Reshaping a minibinder for a nucleotidyltransferase domain

The target is a polymerase beta nucleotidyltransferase domain-containing protein from Alteromonadales, and the sequence used here may be just one domain of it. The site is a mostly helical surface toward its C-terminal end, mixing oily and polar side chains. All structures and outcomes here are predicted from computer models of the two proteins together, and none is measured.

Target sequence: MAVRSQEKLINDIRSLVLEQCQGIKLIYLFGSQANEQSNSQSDIDIAILGASKFDPVARWQWQNELAIALKNDVDLVDLLSASTVMQNQVIHHGMCIYDAANYVAVFEMQVMSMYQHLNVERADILKQHMSLTNE

Starting binder, 81 residues: MKEDVRELMERAKDFYEEFMEYARRKGLSEEVIEFFRFMYERMVRLEKQVLKLDDETIMRRFEPLVRNFMEQMEEVIEALQ

Here is the predicted structure of the unmutated complex.
């Protein structure tokens, strides 16, 4: 079968990000994986982590370079610039495809801990409203 | 520290399995079930990587995460009684 597998996509993304971007500690693939069987117009959603927030100009340039190389629209998210809710969506629905030095454990524990705290404070509200926006 | 993490995870597993059986019997919402399934599955996946970290990080980050997980399951059960 000549269909691009998720494994090939992951390998391509990992190689391209590590070649084109600097300071990468983690890479996640997330988002539109549920639409793989639909039209290939779906965005490729990539999240990255560095030691600190990435320069927005550099992130934008990397996003454009990745889009050209992957022949798809690319949304490149800087995890340190994202909200706790977005961070949780990435670790919940995404897949860590690169970890430079065991950073995934510390990062995901921090996100999970912050998400636990948020849930406890807003349990009633979250039950009523999170079912409408949980993706 | 390895033995403490393993013991804590075994307790979490026992709580989780009991909670999921309760959730099935009582018909809890899919959102609640998915929340705890997500948390448990992630904790299990992280355990091996967490054991490579220093003891202080494990005590300050991982152990409270697992204890809070068990407490949240207890709170759900108590709220429905």

The binder meets the target mainly through its second and third helices. Below, residues numbered up to 81 are the binder's, and all higher numbers are the target's. A script chooses the replacements, and each variant is built from and compared with the working design, meaning the best one so far.

1. Q: On helix 2, Q49 grazes the target's N102, V104 and A105, while V50 rests against M109. What do Q49H and V50Y do together? A: The modelled interface deteriorates sharply, and the starting binder remains the working design. The variant cannot be placed reliably on the target. Two rings may be too bulky here, though neither replacement can be blamed individually.

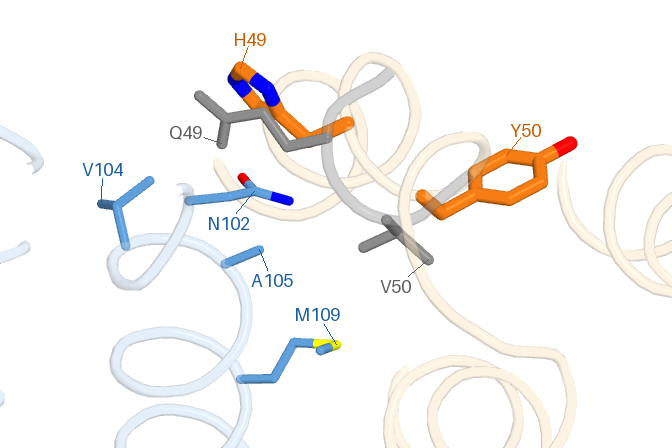
Q49H and V50Y, overlaid on the earlier pose near N102, V104, A105 and M109, with old side chains gray, new ones orange and target residues blue. In every panel, a dashed line is a polar contact in that particular model; only those that persist from model to model count as bonds in the text.

2. Q: V76, on helix 3, has no consistent contact with the target. How does V76T fare? A: It is predicted to be advantageous and joins the working design. T76 touches the target's M130, while L46 loses A105. Threonine keeps valine's branched shape and adds a hydroxyl, which may suit a partly exposed spot at the rim of the interface.

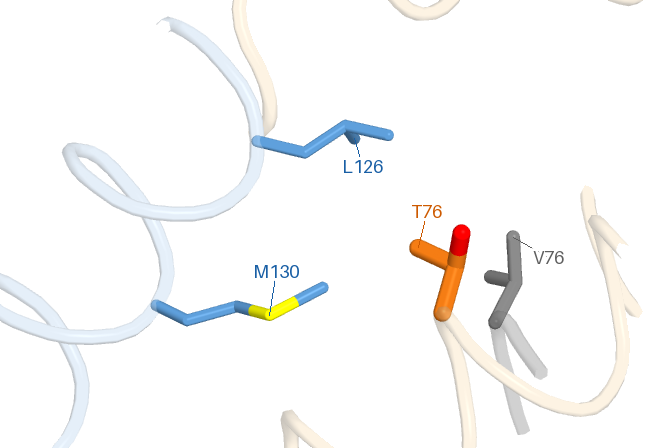
V76T beside the target's L126 and M130.

3. Q: K26, on helix 1, brushes the target's T133, and Q49 now has a backbone hydrogen bond with N102. What follows from K26R and Q49F? A: A large predicted loss, so both are discarded. R26 only skims N134, while F49 trades the hydrogen bond for contact with V104. R42 gains H92 but loses its salt bridge to E108, and L65 loses its side-on contact with Q116. The new ring may shift helix 2, although its effect is not isolated.

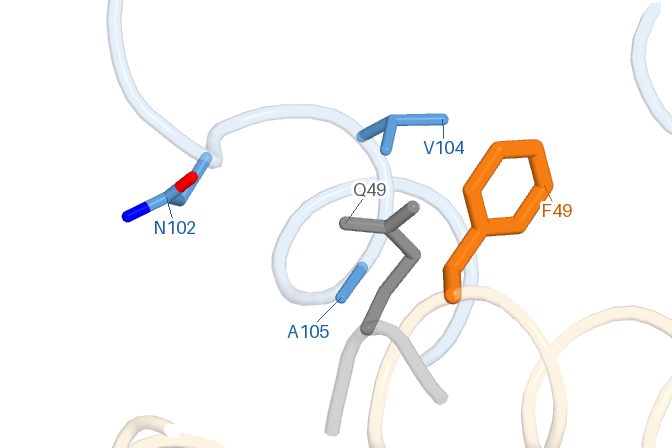
Q49F with the target's N102, V104 and A105.

4. Q: L65, on helix 3, nestles among the target's M109, M112, S113 and Q116, and has a backbone hydrogen bond with Q116. What happens with L65F? A: It is predicted to diminish binding greatly and is dropped. F65 keeps the two methionines but loses S113 and both interactions with Q116. Both side chains are hydrophobic, so the likely problem is shape: a broad, rigid ring fits poorly where leucine sits.

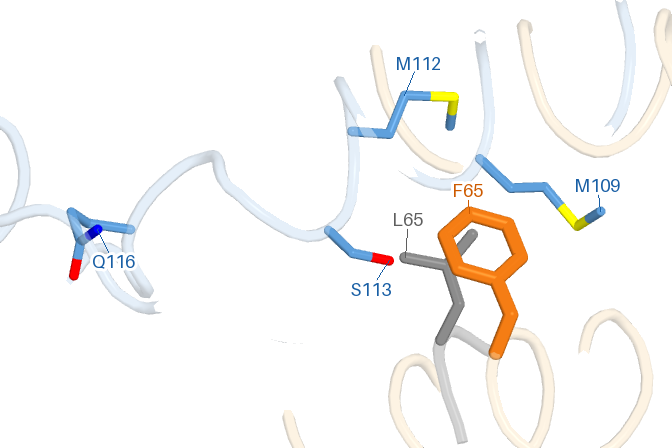
L65F among the target's M109, M112, S113 and Q116.

5. Q: M39, on helix 2, lies against the target's M112 and Q116, and N68, on helix 3, just reaches Q116. How do M39V and N68L turn out? A: The modelled interface deteriorates, and neither is kept. V39 retains both partners and adds Y115, L68 leans on Q116, and L46 gains M109. However, L65 no longer rests on Q116, L53 leaves V106, and the Q49 hydrogen bond disappears. The local gains seem to come at the expense of the wider fit.

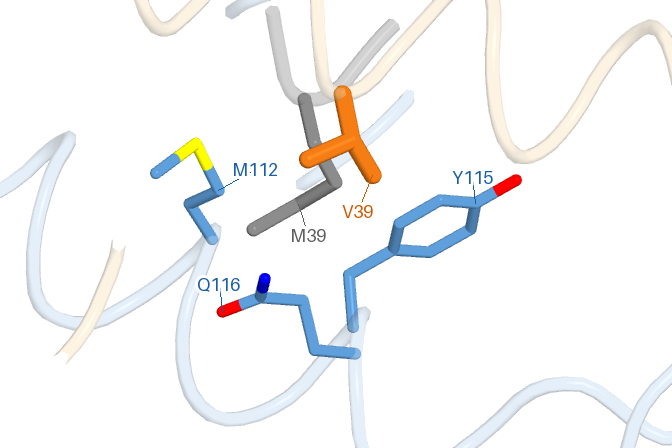
M39V facing the target's M112, Y115 and Q116.

6. Q: E75, on helix 3, has no regular partner on the target. Does E75M matter? A: It is predicted to be damaging, so glutamate stays. M75 finds no partner either. Elsewhere, L46 gains M112, while the Q49–N102 and L53–V106 contacts are lost. Nothing at the replaced position explains the result, though removing a surface charge might affect the binder's own helix.

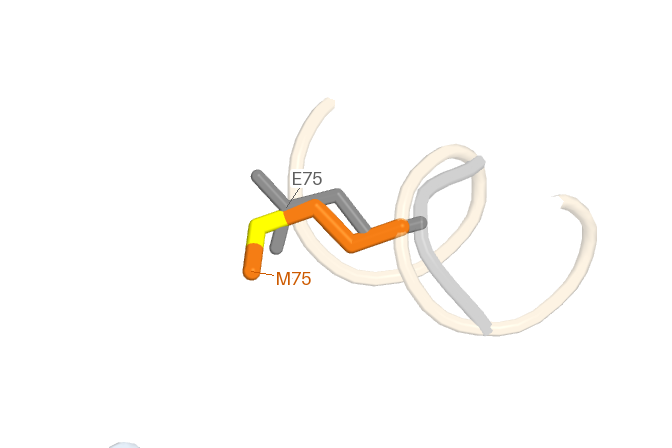
E75M, with no target residue close enough to draw.

7. Q: F62 touches the target's M109, L65 occupies its spot between M109 and Q116, and E75 has no stable contact. What comes of F62M, L65Y and E75D? A: A steep predicted loss leaves the working design unchanged. No dependable bound arrangement emerges. Tyrosine at 65 is a plausible culprit, given the result with phenylalanine, but the other two replacements may contribute.

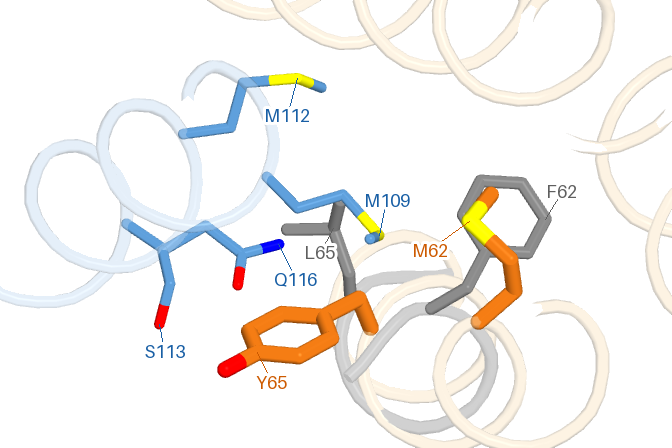
L65Y and F62M, overlaid on the earlier pose near M109, M112, S113 and Q116.

8. Q: L65 still contacts the target's M109, M112, S113 and Q116. What about its isomer, through L65I? A: The modelled interface deteriorates, though less than with phenylalanine, and leucine stays. I65 keeps both methionines and the backbone hydrogen bond, but no longer sits against S113 or Q116. The Q49–N102 and L53–V106 contacts also go. Isoleucine branches closer to the backbone, which suggests that this spot is sensitive to shape even at equal size.

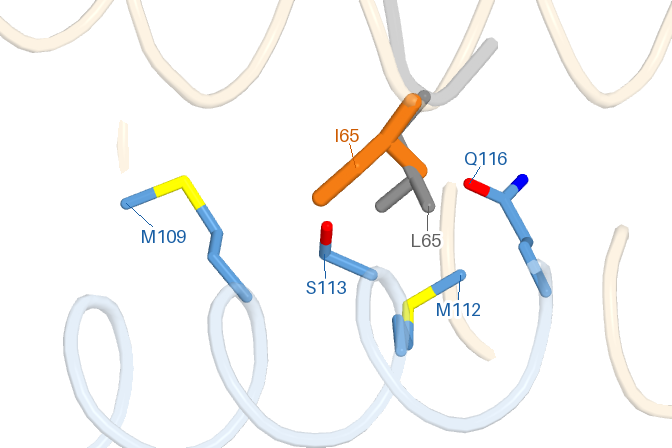
L65I with the target's M109, M112, S113 and Q116.

9. Q: On helix 2, F35 rests on the target's Y115 and N119, and F38 on N88, I91 and H92. M73, on helix 3, has no lasting contact. What is the effect of F35Y, F38Q and M73L? A: The modelled interface improves, and all three are carried forward. Y35 keeps the same partners, and L73 stays clear of the target. Q38 lies against H92, has a backbone hydrogen bond with it, and also hydrogen-bonds to H93. L46 regains A105, while Q49 loses its bond to N102. An amide plausibly suits the two polar histidines better than a phenyl ring does, but the credit belongs to the whole set.

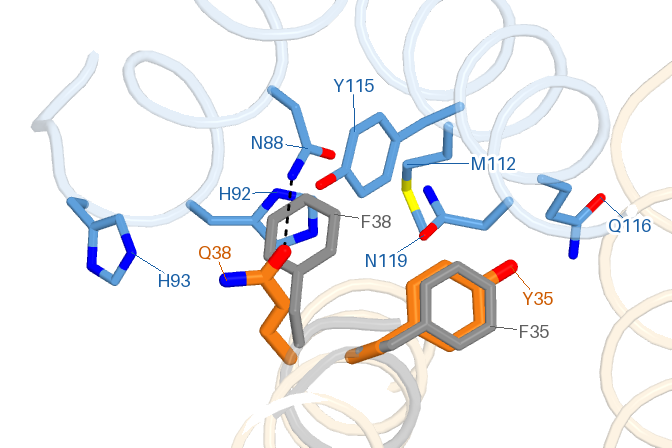
F38Q and F35Y near the target's N88, H92, H93, Y115 and N119.

10. Q: V32, early in helix 2, makes only glancing contact with the target's L126. What does V32T change? A: It is predicted to be tolerated, with no clear gain, and is not adopted. T32 has no consistent partner. The original contact is probably too marginal for this similarly shaped replacement to matter.

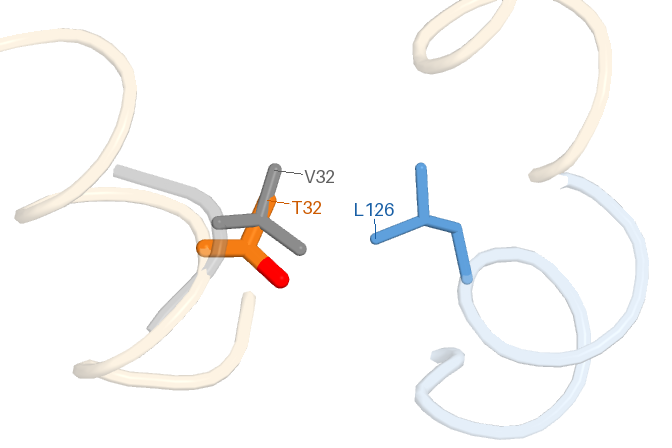
V32T near the target's L126.

11. Q: N68 sits at the fringe of the target's Q116. How does the binder respond to N68G? A: The replacement is predicted to diminish binding and is set aside. G68 remains at the fringe of Q116, and L46 shifts from E108 to M112. These contacts explain little. Glycine's flexibility may loosen helix 3 one turn from L65.

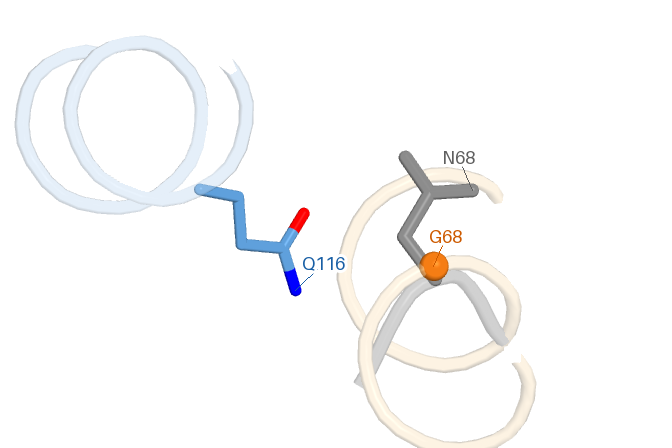
N68G next to the target's Q116.

12. Q: M39 covers the target's M112 and Q116. What happens with the similarly long but polar side chain of M39Q? A: The result is a predicted loss, so methionine remains. Q39 hydrogen-bonds to Q116 but gives up M112. Around it, L46 moves from E108 to M109, L53 and I58 gain contacts, L65 stops resting on Q116, and L80 loses M130. In this setting, the hydrogen bond apparently does not repay the lost packing.

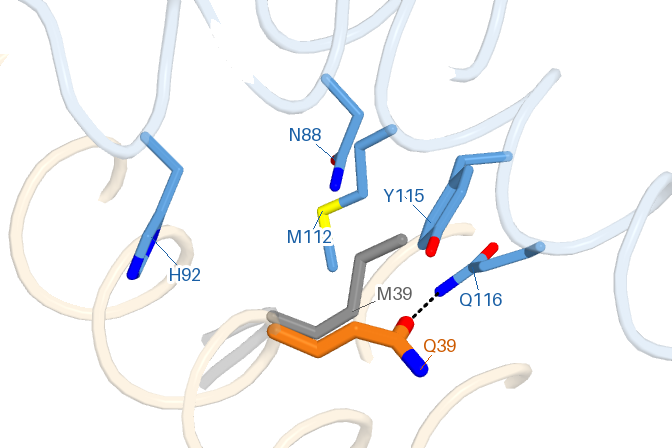
M39Q with the target's M112, Y115 and Q116.

13. Q: With Y35, Q38 and L73 in place, L65 contacts the target's M109, M112 and Q116. How does L65F fare in this background? A: It is again predicted to be severely damaging and is rejected. This time the model finds no trustworthy placement for the binder. A second large loss from the same single replacement strengthens the inference that a ring does not fit here.

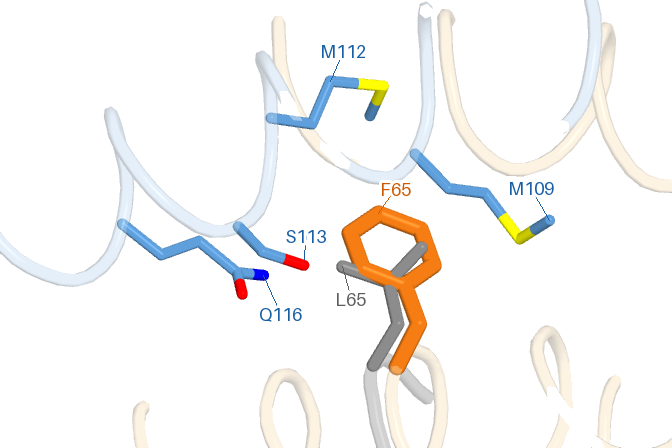
L65F beside the target's M109, M112, S113 and Q116.

14. Q: M39 meets the target's M112 and Q116, L46 on helix 2 meets A105 and E108, and L65 meets M109, M112 and Q116. What do M39Q, L46K and L65N do? A: The modelled interface deteriorates drastically, and none is retained. The variant has no convincing bound position. Making three central hydrophobic side chains polar probably removes too much of the oily surface facing the target, even if lysine could in principle pair with E108.

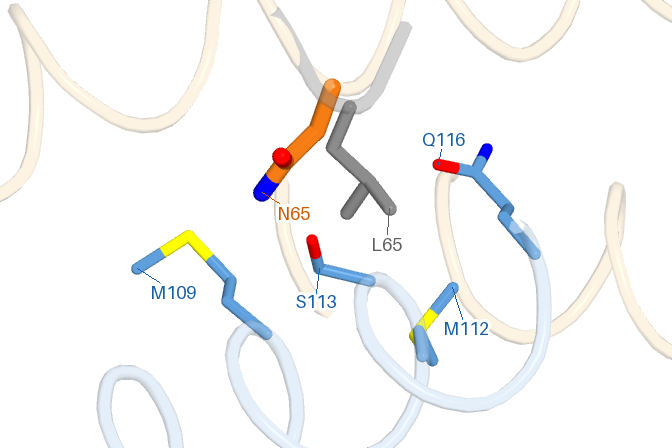
L65N, overlaid on the earlier pose near M109, M112, S113 and Q116.

15. Q: R42, on helix 2, forms a salt bridge with the target's E108, hydrogen-bonds to the backbone of I91, and lies against H92 and M112. R61, on helix 3, touches M109. Where do R42G and R61M lead? A: Together they are predicted to boost binding, and both enter the working design. G42 only grazes H92 and M112, but M61 spreads across V106, M109 and Q110. L46 exchanges A105 for M112. Methionine likely suits this largely oily patch, and removing R42 may give L46 room. Since the two arrive together, G42 could be either a help or a cost that M61 outweighs.

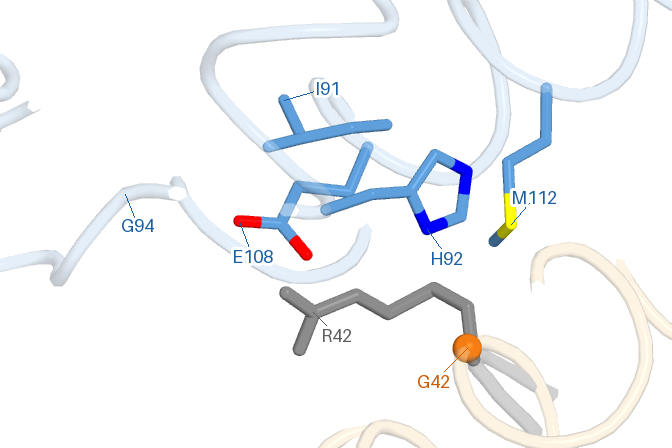
R42G near the target's I91, H92, E108 and M112.

16. Q: Now alongside G42 and M61, M39 still touches the target's M112 and Q116. What does M39Q do here? A: It is predicted to be tolerated, but with no clear advantage the working design keeps M39. Q39 both hydrogen-bonds to Q116 and lies against it, while losing M112. L46 gains A105 and M109, L53 moves from V106 to N102, M61 loses Q110, and L65 loses M109. The contrast with variant 12 suggests that the cost of this replacement depends on its neighbors.

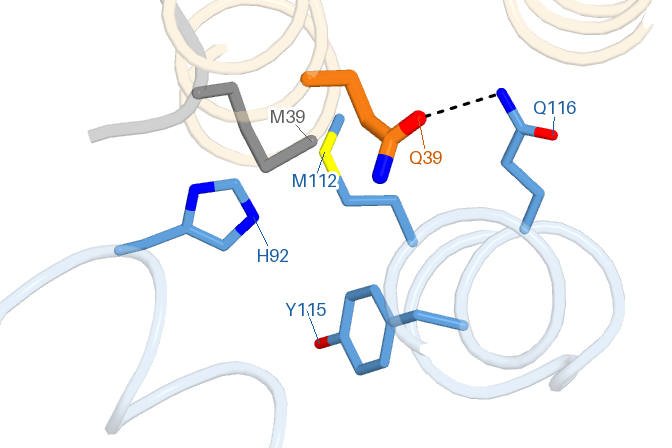
M39Q near the target's H92, M112, Y115 and Q116.

17. Q: R45, on helix 2, lightly touches the target's I91 and H92, Q49 skims N102, V104 and A105, and F62 rests on M109. How do R45A, Q49E and F62I fare? A: They bring a large predicted loss and are discarded. The binder's position becomes too uncertain to read contacts from. Losing the ring at 62 could matter, as could shifting the charge near the target's D99, but the causes cannot be separated.

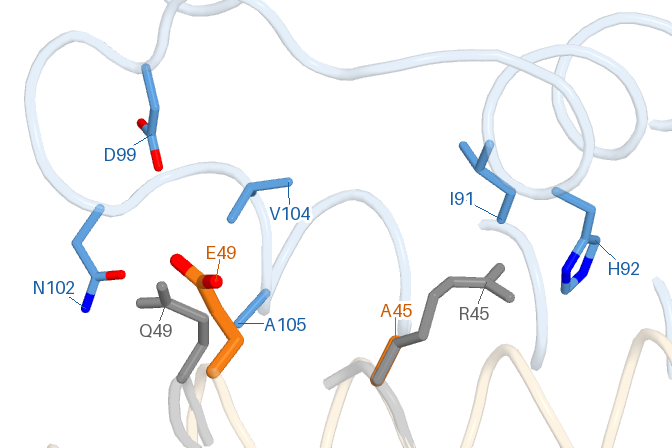
Q49E and R45A, overlaid on the earlier pose near I91, H92, D99, N102, V104 and A105.

18. Q: Y35 lies against the target's Y115 and N119, M43 on helix 2 just reaches M112, and L53, in the following loop, touches V106. What results from Y35M, M43F and L53V? A: The set is predicted to be strongly damaging and is not kept. M35 loses Y115, F43 presses on M112, and V53 moves to N102. R45, L46 and I58 gain contacts, but V50 loses M109, M61 loses Q110, and L65 loses M112. The ring at 43 may crowd the center while the loss of the ring at 35 weakens the flank.

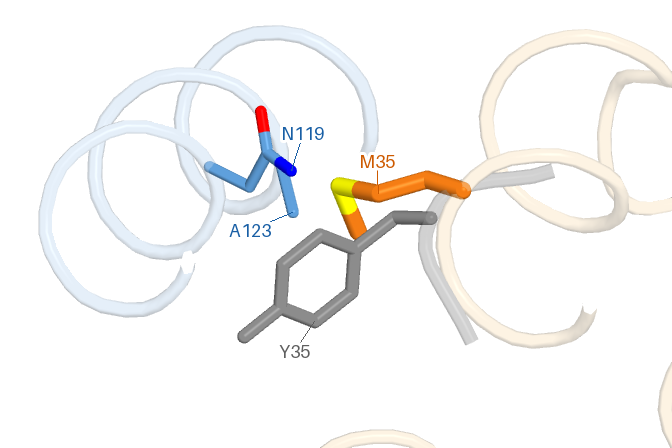
Y35M near N119 and A123, with the old binder overlaid on the new pose.

19. Q: L53 touches the target's V106, and N68 brushes Q116. What is the outcome of L53F with N68S? A: The modelled interface deteriorates, so neither is adopted. F53 turns to N102, and S68 stays only lightly in touch with Q116. I58 picks up V106 and L46 gains A105 and M109, but L65 loses M109. The ring may displace the loop, or serine may support helix 3 less well.

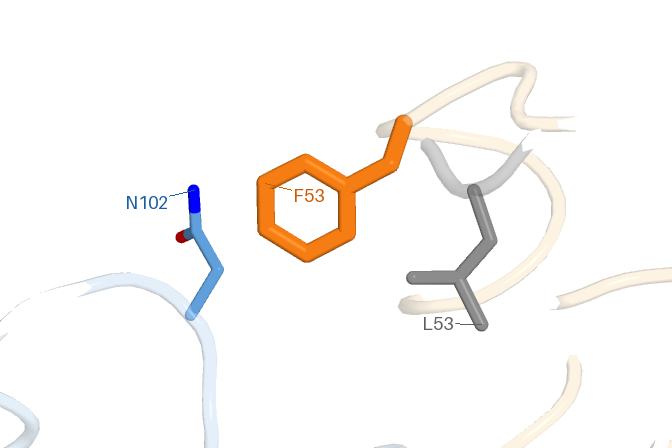
L53F near N102, with the old binder overlaid on the new pose.

The best design overall is variant 15, which carries F35Y, F38Q, R42G, R61M, M73L and V76T. It shows a large predicted gain over the start, and its interface is modelled with confidence.

Final binder: MKEDVRELMERAKDFYEEFMEYARRKGLSEEVIEYFRQMYEGMVRLEKQVLKLDDETIMRMFEPLVRNFMEQLEETIEALQ

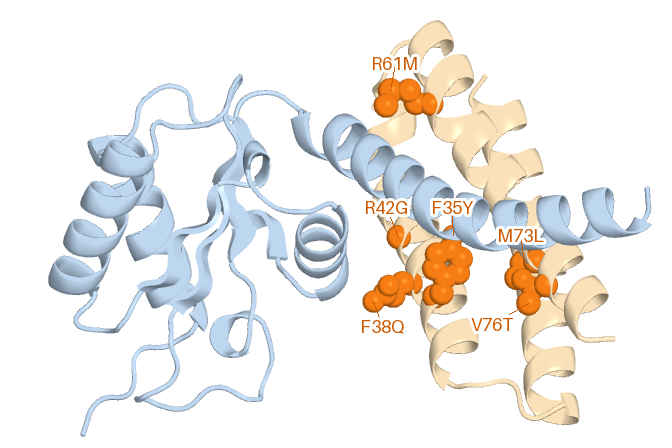
The whole final complex, with the target pale blue, the binder pale orange, and side chains that differ from the start as orange spheres.

So what does this target want? The predictions favor a hydrophobic center built around the target's V106, M109 and M112. On the binder, V50, M61, F62 and L65 surround M109, L53 covers V106, and M39, L46 and L65 meet M112. The clearest preference is for leucine at 65, where both isoleucine and phenylalanine bring predicted losses on their own. Methionine is the safer choice at 39, since glutamine is at best tolerated.

Around that center, the predictions favor an aromatic residue at 35 against the target's Y115 and N119, and an amide at 38 that hydrogen-bonds with N88, H92 and H93, though neither is tested alone. Threonine is preferred to valine at 76. The binder's Q72 holds the backbone of the target's Q116 through a hydrogen bond, whereas the salt bridge to E108 appears dispensable when M61 is present.

The predictions argue against rings at 65, glycine at 68, methionine at 75, and making several central side chains polar at once. Every variant altering 49, 53 or 62 also fares worse, but always with other replacements alongside, so those warnings are less certain.